# Nanobody binding to rat CCL20

The target is C-C motif chemokine 20 (CCL20) from Rattus norvegicus, a small protein that attracts immune cells through the receptor CCR6. The site takes in its N-terminal segment, including the two adjacent cysteines, along with an acidic loop and parts of the neighbouring strands.

Target sequence: SNFDCCLTYTKNVYHHARNFVGFTTQMADEACDINAIIFHLKSKRSVCADPKQIWVKRILHLLSLRTKKM

The binder is a nanobody (VHH) of 121 residues, starting from: QVQLQESGGGLVQPGGSLRLSCAASGFTVRDYRMSWVRQAPGEGREWVSFIRWDGSKTYYADSVKGRFTIARDNVKNTLYLLMDSLKSDDTAVYYCAKQLTDDDGNFRRYWGQGTQVTVSS

Computed backbone of the complex, before any changes:
């Protein structure tokens, strides 16, 4: 099957993790040449995000707090 | 508006060759990851080949390595799949795809209508 990967990043900024259910980390390689955080939505859609952006780091932190409470 | 139109399919004997074309409009093929995908009767879609977005490298499924070549012509805005040493297992509808990450960060693919390749003696 064809592997999807992030080729660029969302132009949106998200301020909370409410609609995100988790994430996958993409490490750059020759086929997919950027590092990315792939946020997973309840709708089964994914959001490609730049790991260097402050809002991304914040959402990752918020997601980690949510899973620790479970 | 993104449009992809595949052509060049047909009936060919085992060991034969075909060149598939994918004429693109509404975008420039040289700027995007372009791929070929095929679907045999009763099966899911199988990835065949893709060309890196900057054109620096090409990738092939193990089943077609050494027999198929992906290429693009930036002047004609056209993607090609050169198929040699065709086998009956290559019988499928072949689709051209544009792949990108949209402004919302979602994976997007745009497909053509496909071209039939039939390998039969």
């Amino acid at each position: 099957s064809n592997f999807d990967c992030c080729l660029t990043y969302t132009k949106n900024v998200y301020h909370h993790a409410r609609n995100f259910v988790g994430f996958t980390t993409q490490m750059a390689d020759e086929a997919c040449d950027i590092n990315a955080i792939i946020f997973h939505l309840k709708s089964k859609r994914s959001v490609c995000a730049d790991p260097k952006q402050i809002w991304v780091k914040r959402i990752l932190h918020l997601l980690s707090l949510r899973t620790k409470k479970m | 508006q993104v449009q992809l139109q595949e052509s060049g399919g047909g009936l060919v004997q085992p060991g034969g060759s075909l060149r598939l074309s994918c004429a693109a409009s509404g975008f420039t093929v040289r700027d995007y990851r372009m791929s070929w995908v095929r679907q045999a009767p009763g099966e899911g879609r199988e990835w065949v080949s893709f060309i890196r977005w900057d054109g620096s490298k090409t990738y092939y499924a193990d089943s077609v390595k050494g027999r198929f070549t992906i290429a693009r012509d930036n002047v004609k805005n056209t993607l090609y799949l050169l198929m040699d040493s065709l086998k009956s297992d290559d019988t499928a509808v072949y689709y051209c795809a544009k792949q990108l990450t949209d402004d919302d960060g979602n994976f997007r693919r745009y497909w053509g209508q496909g071209t039939q390749v039939t390998v039969s003696s």

Residues are numbered sequentially along each chain, not by an antibody scheme. Every structure and binding outcome here is computed, and none is measured. Each trial makes one replacement in the incumbent, meaning the best design so far, and is compared with it.

## CDR3 along the target's N-terminal segment

Trial 1 makes the replacement Q99→K in CDR3, where the glutamine only grazes target F3, D4 and L7. The predicted outcome for engagement of the target is a large loss. No reliable bound pose emerges, and the light original contacts do not explain why, though a longer, charged side chain may fit poorly here.

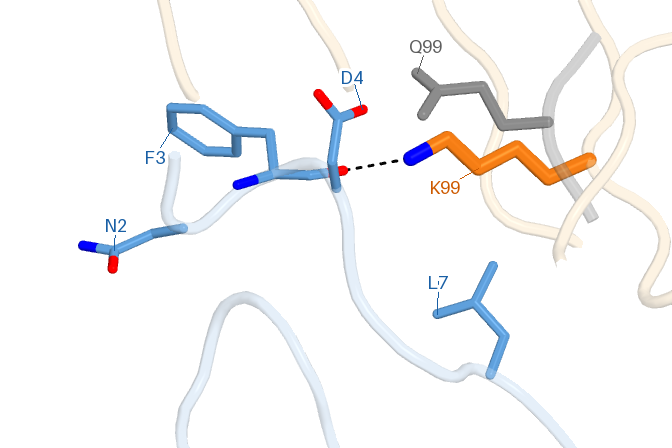
Q99→K near target N2, F3, D4 and L7, with the old side chain in gray, the new one in orange and the target's residues in blue. Only one of the repeated predictions is pictured each time, with dashes for its possible hydrogen bonds; only those that persist from model to model count as bonds in the text.

Trial 2 tests D103→Y. This CDR3 aspartate packs against target K11, and its backbone hydrogen-bonds to target T10 and K11. Modelled against the target, the variant shows a large loss in affinity. It has no dependable docking position, possibly because a bulky ring disturbs the close approach of the two backbones.

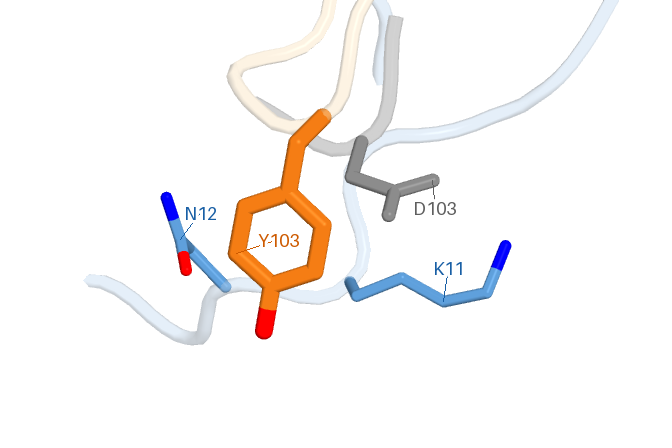
D103→Y, with target K11 and N12.

Trial 3 is F107→D, at a CDR3 ring that rests against target D4, C5, C6, I38 and C48. The replacement is expected to weaken binding greatly. The complex cannot be placed with confidence. Aspartate is probably too short to cover this largely nonpolar patch, and it brings a negative charge close to target D4.

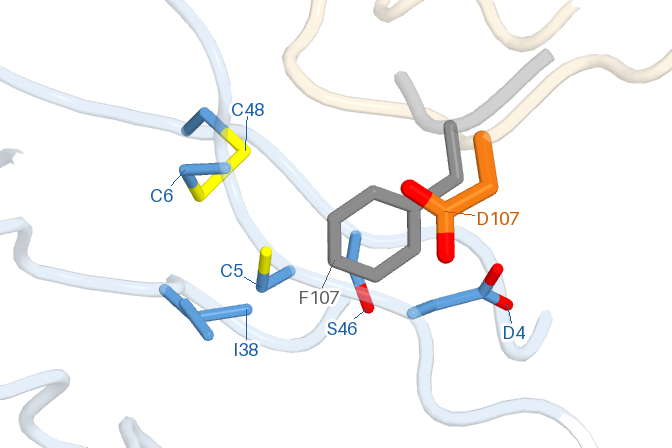
F107→D laid onto the earlier design's pose, with target D4, C5, C6, I38, S46 and C48.

Trial 4 makes T101→S in CDR3. The threonine hydrogen-bonds to the backbone of target L7 and sits against target T8 and C48. If serine is introduced, binding is predicted to weaken. S101 only brushes target L7 and T8, suggesting that threonine's methyl group helps seat the loop. Binder W53 loses its hydrogen bond to target D33, and binder D103 its packing against target K11. Binder D104 rearranges its bond to target T10 and gains links to target R45 and C48, apparently without compensating.

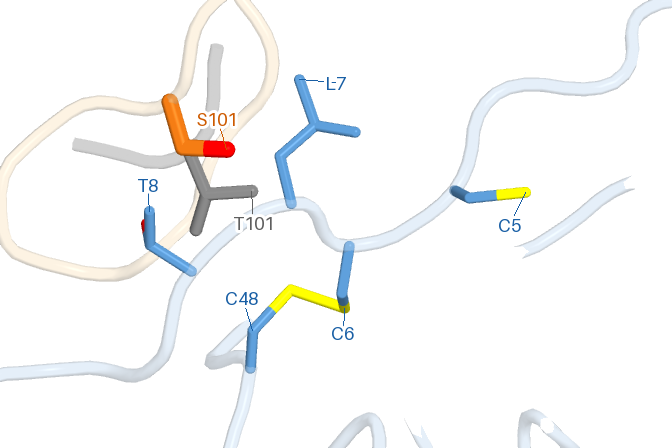
T101→S, with target C5, C6, L7, T8 and C48.

Trial 5 tries D103→P, at the residue whose backbone bonds to target T10 and K11. The prediction classes this mutant as strongly affinity-reducing, with no trustworthy pose. Proline lacks an amide hydrogen and restricts the backbone, either of which could spoil that pairing.

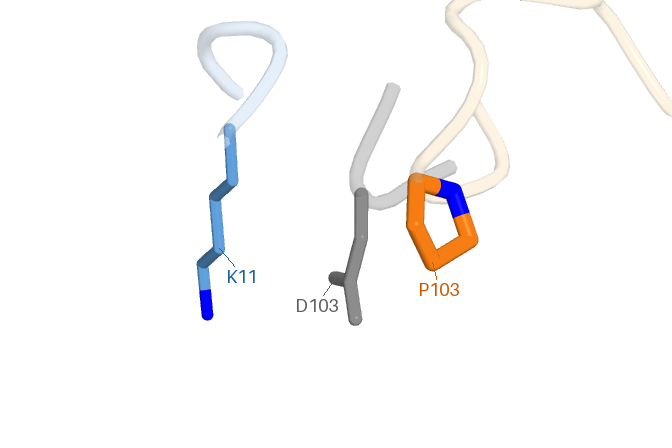
D103→P, with target K11.

## The margins of the interface in CDR3 and CDR1

Trial 6 is R108→E, at a CDR3 arginine with no persistent target contact. By prediction, the mutant should bind far less avidly than the incumbent. It finds no settled pose, and direct contacts offer no explanation. Reversing a charge in an already acidic loop might alter its shape.

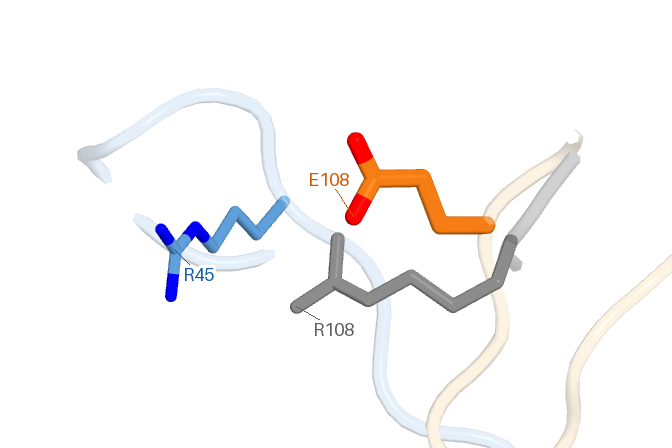
R108→E laid onto the earlier design's pose, with target R45.

Trial 7 makes S35→R in CDR1, where the serine likewise has no consistent contact with the target. The computed outcome for engagement is a large loss, and the bound arrangement is uncertain. Contacts do not account for this, although arginine may be too large for the space within the nanobody. The starting design remains the incumbent.

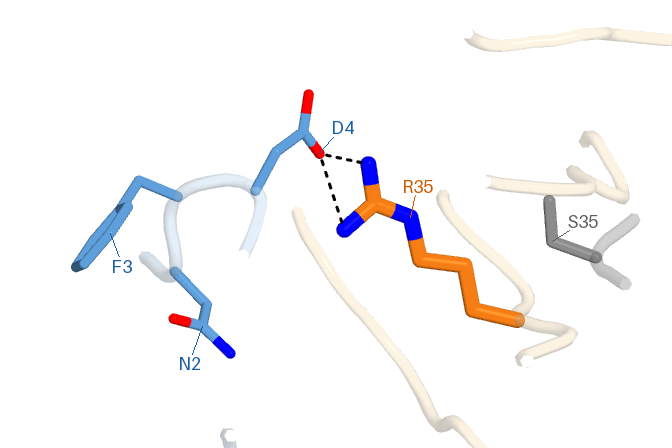
S35→R, with target N2, F3 and D4.

## Around target R45 and D33

Trial 8 tests N106→D in CDR3. The asparagine makes only glancing contact with target R45 and S46. Modelled against the target, the variant shows a gain in affinity. D106 packs against both residues, forms a salt bridge with R45 and hydrogen-bonds to the backbone of S46, while binder F107 also comes to rest on S46. The likely benefit is a complementary charge added with almost no change in size. This variant becomes the incumbent.

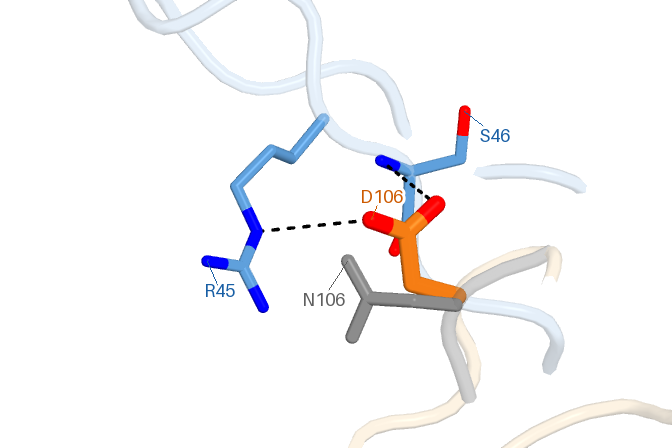
N106→D, with target R45 and S46.

Trial 9 is R52→Q in CDR2, where the arginine lies against target D33 and forms a salt bridge with it. The replacement is expected to weaken binding severely. No convincing complex results. A shorter, neutral glutamine cannot keep the charge pair, which probably anchors this side of the interface.

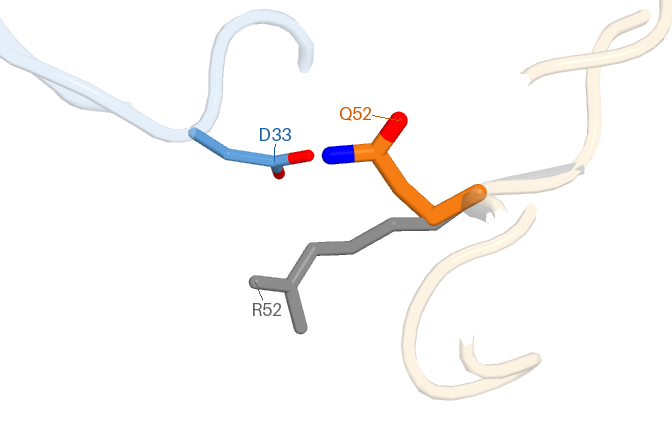
R52→Q laid onto the earlier design's pose, with target D33.

## CDR3 beside target D4

Trial 10 makes F107→R. In the incumbent, the ring covers target D4, C5, C6, I38, S46 and C48. If arginine is introduced into this binder, binding is predicted to weaken sharply. With no reliable pose, the cause is uncertain. One possibility is crowding of positive charge, since the new arginine joins binder R108 and R109, and R109 already pairs with target D4.

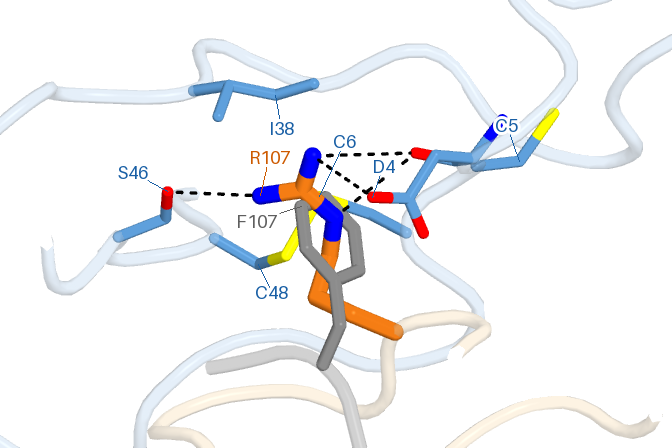
F107→R, with target D4, C5, C6, I38, S46 and C48.

Trial 11 tries R109→T, at the CDR3 arginine that forms a salt bridge with target D4. The prediction classes the mutant as affinity-enhancing. T109 scarcely reaches D4, and binder W47 loses its packing against target S1, so the contacts do not explain the gain. A smaller, neutral residue may let the loop settle more comfortably. The incumbent now carries D106 and T109.

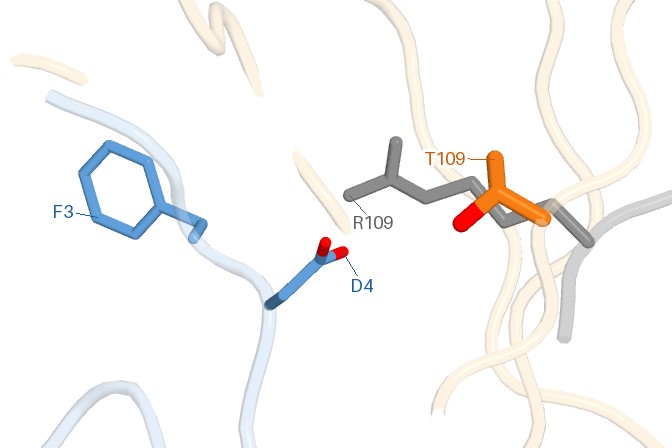
R109→T, with target F3 and D4.

## CDR3 between the target's strand and N-terminus

Trial 12 is G105→P. The glycine makes a backbone-to-backbone hydrogen bond with target C48, which lies in a strand. In the modelling, this mutant should bind much less avidly than the incumbent. It has no well-defined pose, plausibly because proline's rigid ring prevents the geometry needed to pair with the strand.

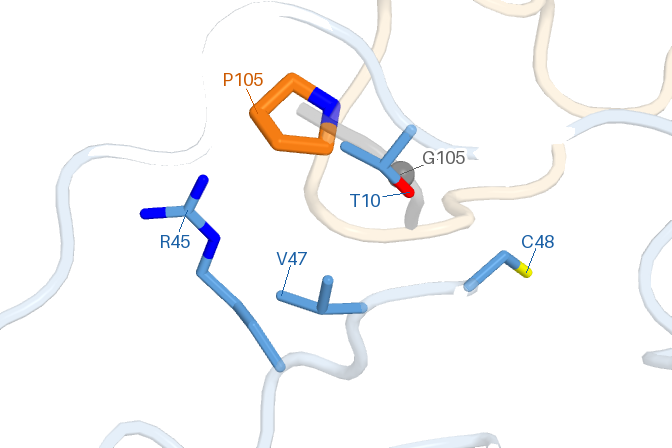
G105→P, with target T10, R45, V47 and C48.

Trial 13 makes Q99→D. In the current incumbent, the glutamine hydrogen-bonds to target D4. The predicted outcome for engagement is a large loss, with no dependable placement on the target. Aspartate may be repelled by D4, but since lysine also fares badly, the position seems to favor glutamine's size and neutral amide over either charge.

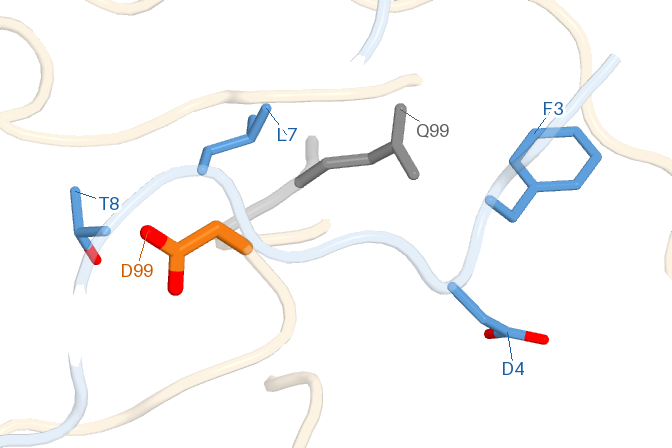
Q99→D, with target F3, D4, L7 and T8.

Trial 14 tests D106→L. The aspartate touches target R45 and S46, with a salt bridge to the first and a hydrogen bond to the backbone of the second. Modelled against the target, the variant shows a loss in affinity. Leucine still leans on R45 but makes neither polar link, and binder D103 loses its backbone bond to target T10. Packing alone appears to be a poor substitute for the carboxylate.

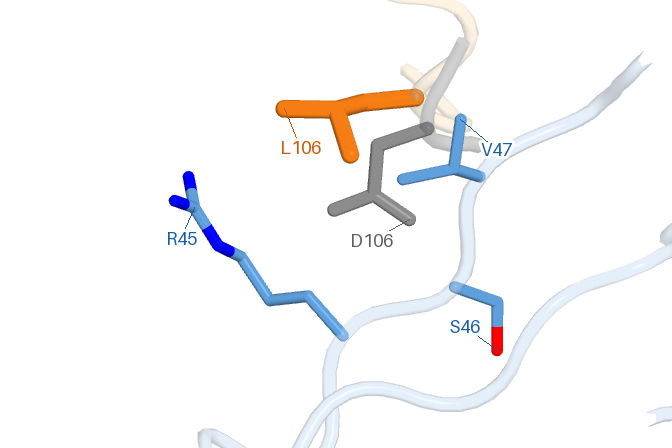
D106→L, with target R45, S46 and V47.

Trial 15 makes F107→R in the incumbent carrying D106 and T109, where the ring still lies on target D4, C5, C6, I38, S46 and C48. The replacement is expected to improve binding. R107 packs against all of these except S46 and hydrogen-bonds to the backbone of D4. Elsewhere, binder F50 gains packing against target F3, and binder K57 bonds to the backbone of target E30. Binder D106 trades packing against target S46 for a further hydrogen bond, and binder R52 loses its packing against target D33.

Arginine's long chain probably stands in for the ring while its tip adds a polar contact. This variant differs from that of trial 10 only at binder position 109, which suggests that removing one arginine near target D4 makes way for another. R107 joins the incumbent.

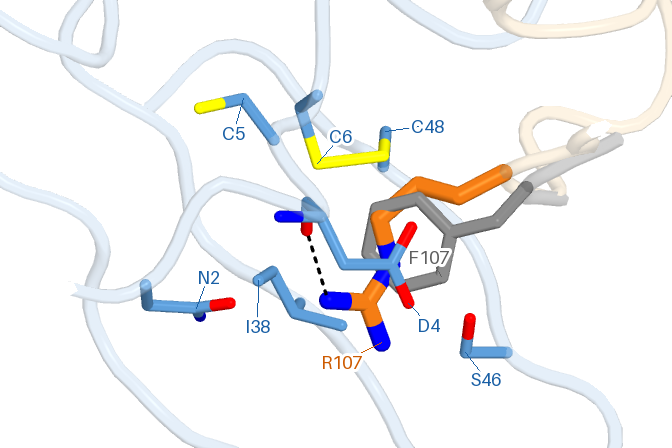
F107→R, with target N2, D4, C5, C6, I38, S46 and C48.

Trial 16 is D106→P. The aspartate now packs and pairs with target R45 and hydrogen-bonds to both the backbone and side chain of target S46. If proline is introduced, binding is predicted to weaken greatly. No clear pose remains. Like leucine, proline removes the carboxylate, and it may also distort the loop beside the strand.

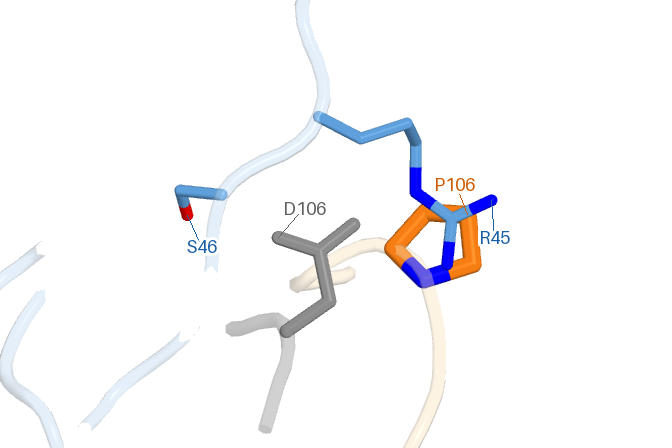
D106→P laid onto the earlier design's pose, with target R45 and S46.

## CDR3 against target L7 to K11

Trial 17 tries T101→L. The threonine hydrogen-bonds to the backbones of target L7 and T8 and nestles against target T8 and C48. The prediction classes the mutant as strongly affinity-reducing, and its bound position is unresolved. Leucine has no hydroxyl and is probably too bulky. Together with the serine result, this suggests that both threonine's hydroxyl and its compact branched shape matter.

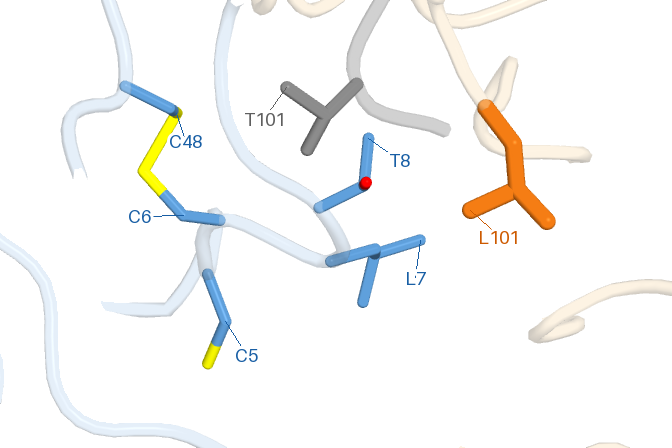
T101→L, with target C5, C6, L7, T8 and C48.

Trial 18 makes D103→W. Besides its backbone bonds to target T10 and K11, the aspartate packs against K11 and, in this incumbent, forms a salt bridge with it. By prediction, the mutant should bind far less avidly than the incumbent. It yields no credible pose. As with tyrosine, a large ring removes the negative charge and may push the paired backbones apart.

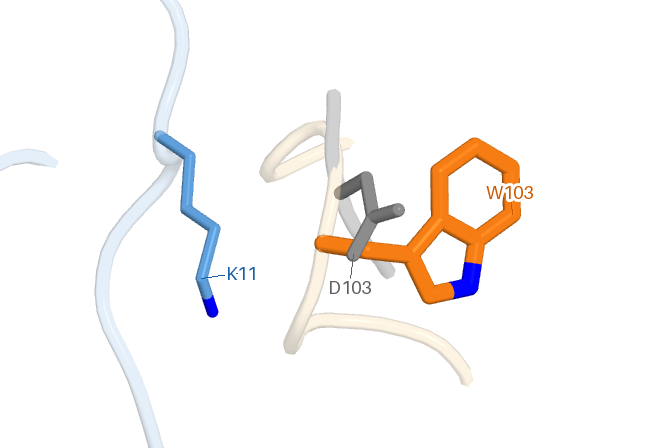
D103→W, with target K11.

## The whole interface

The best design overall comes from trial 15 and carries N106→D, F107→R and R109→T. It is predicted to bind far better than the starting design, and its interface is modelled with confidence.

Its sequence: QVQLQESGGGLVQPGGSLRLSCAASGFTVRDYRMSWVRQAPGEGREWVSFIRWDGSKTYYADSVKGRFTIARDNVKNTLYLLMDSLKSDDTAVYYCAKQLTDDDGDRRTYWGQGTQVTVSS

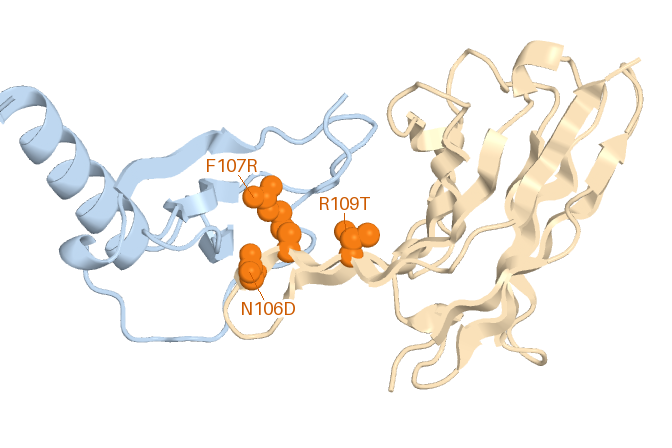
The whole final complex, with the target in pale blue, the binder in pale orange and the side chains that differ from the start as orange spheres.

The predictions favor a CDR3 that pairs closely with the target's backbone. This means a neutral glutamine at binder position 99 near target F3 and D4, threonine at 101 against target L7 and T8, and glycine at 105 opposite target C48. Aspartates at binder positions 103 and 106 complement target K11 and R45. Position 107 needs a side chain large enough to cover the target's cysteines and I38. Phenylalanine serves, and arginine does better when binder position 109 is threonine, but far worse when it is arginine.

Outside CDR3, the predictions favor keeping binder R52 opposite target D33. Binder R33, W47, F50, K57 and Y59 also meet the target's N-terminal segment or acidic loop, although no trial tests them.

The models disfavor proline at binder positions 103, 105 and 106, aromatic rings at 103, serine or leucine at 101, leucine at 106, aspartate at 107 and either charge at 99. They also disfavor S35→R and R108→E, so a position with little direct target contact cannot be assumed free to change.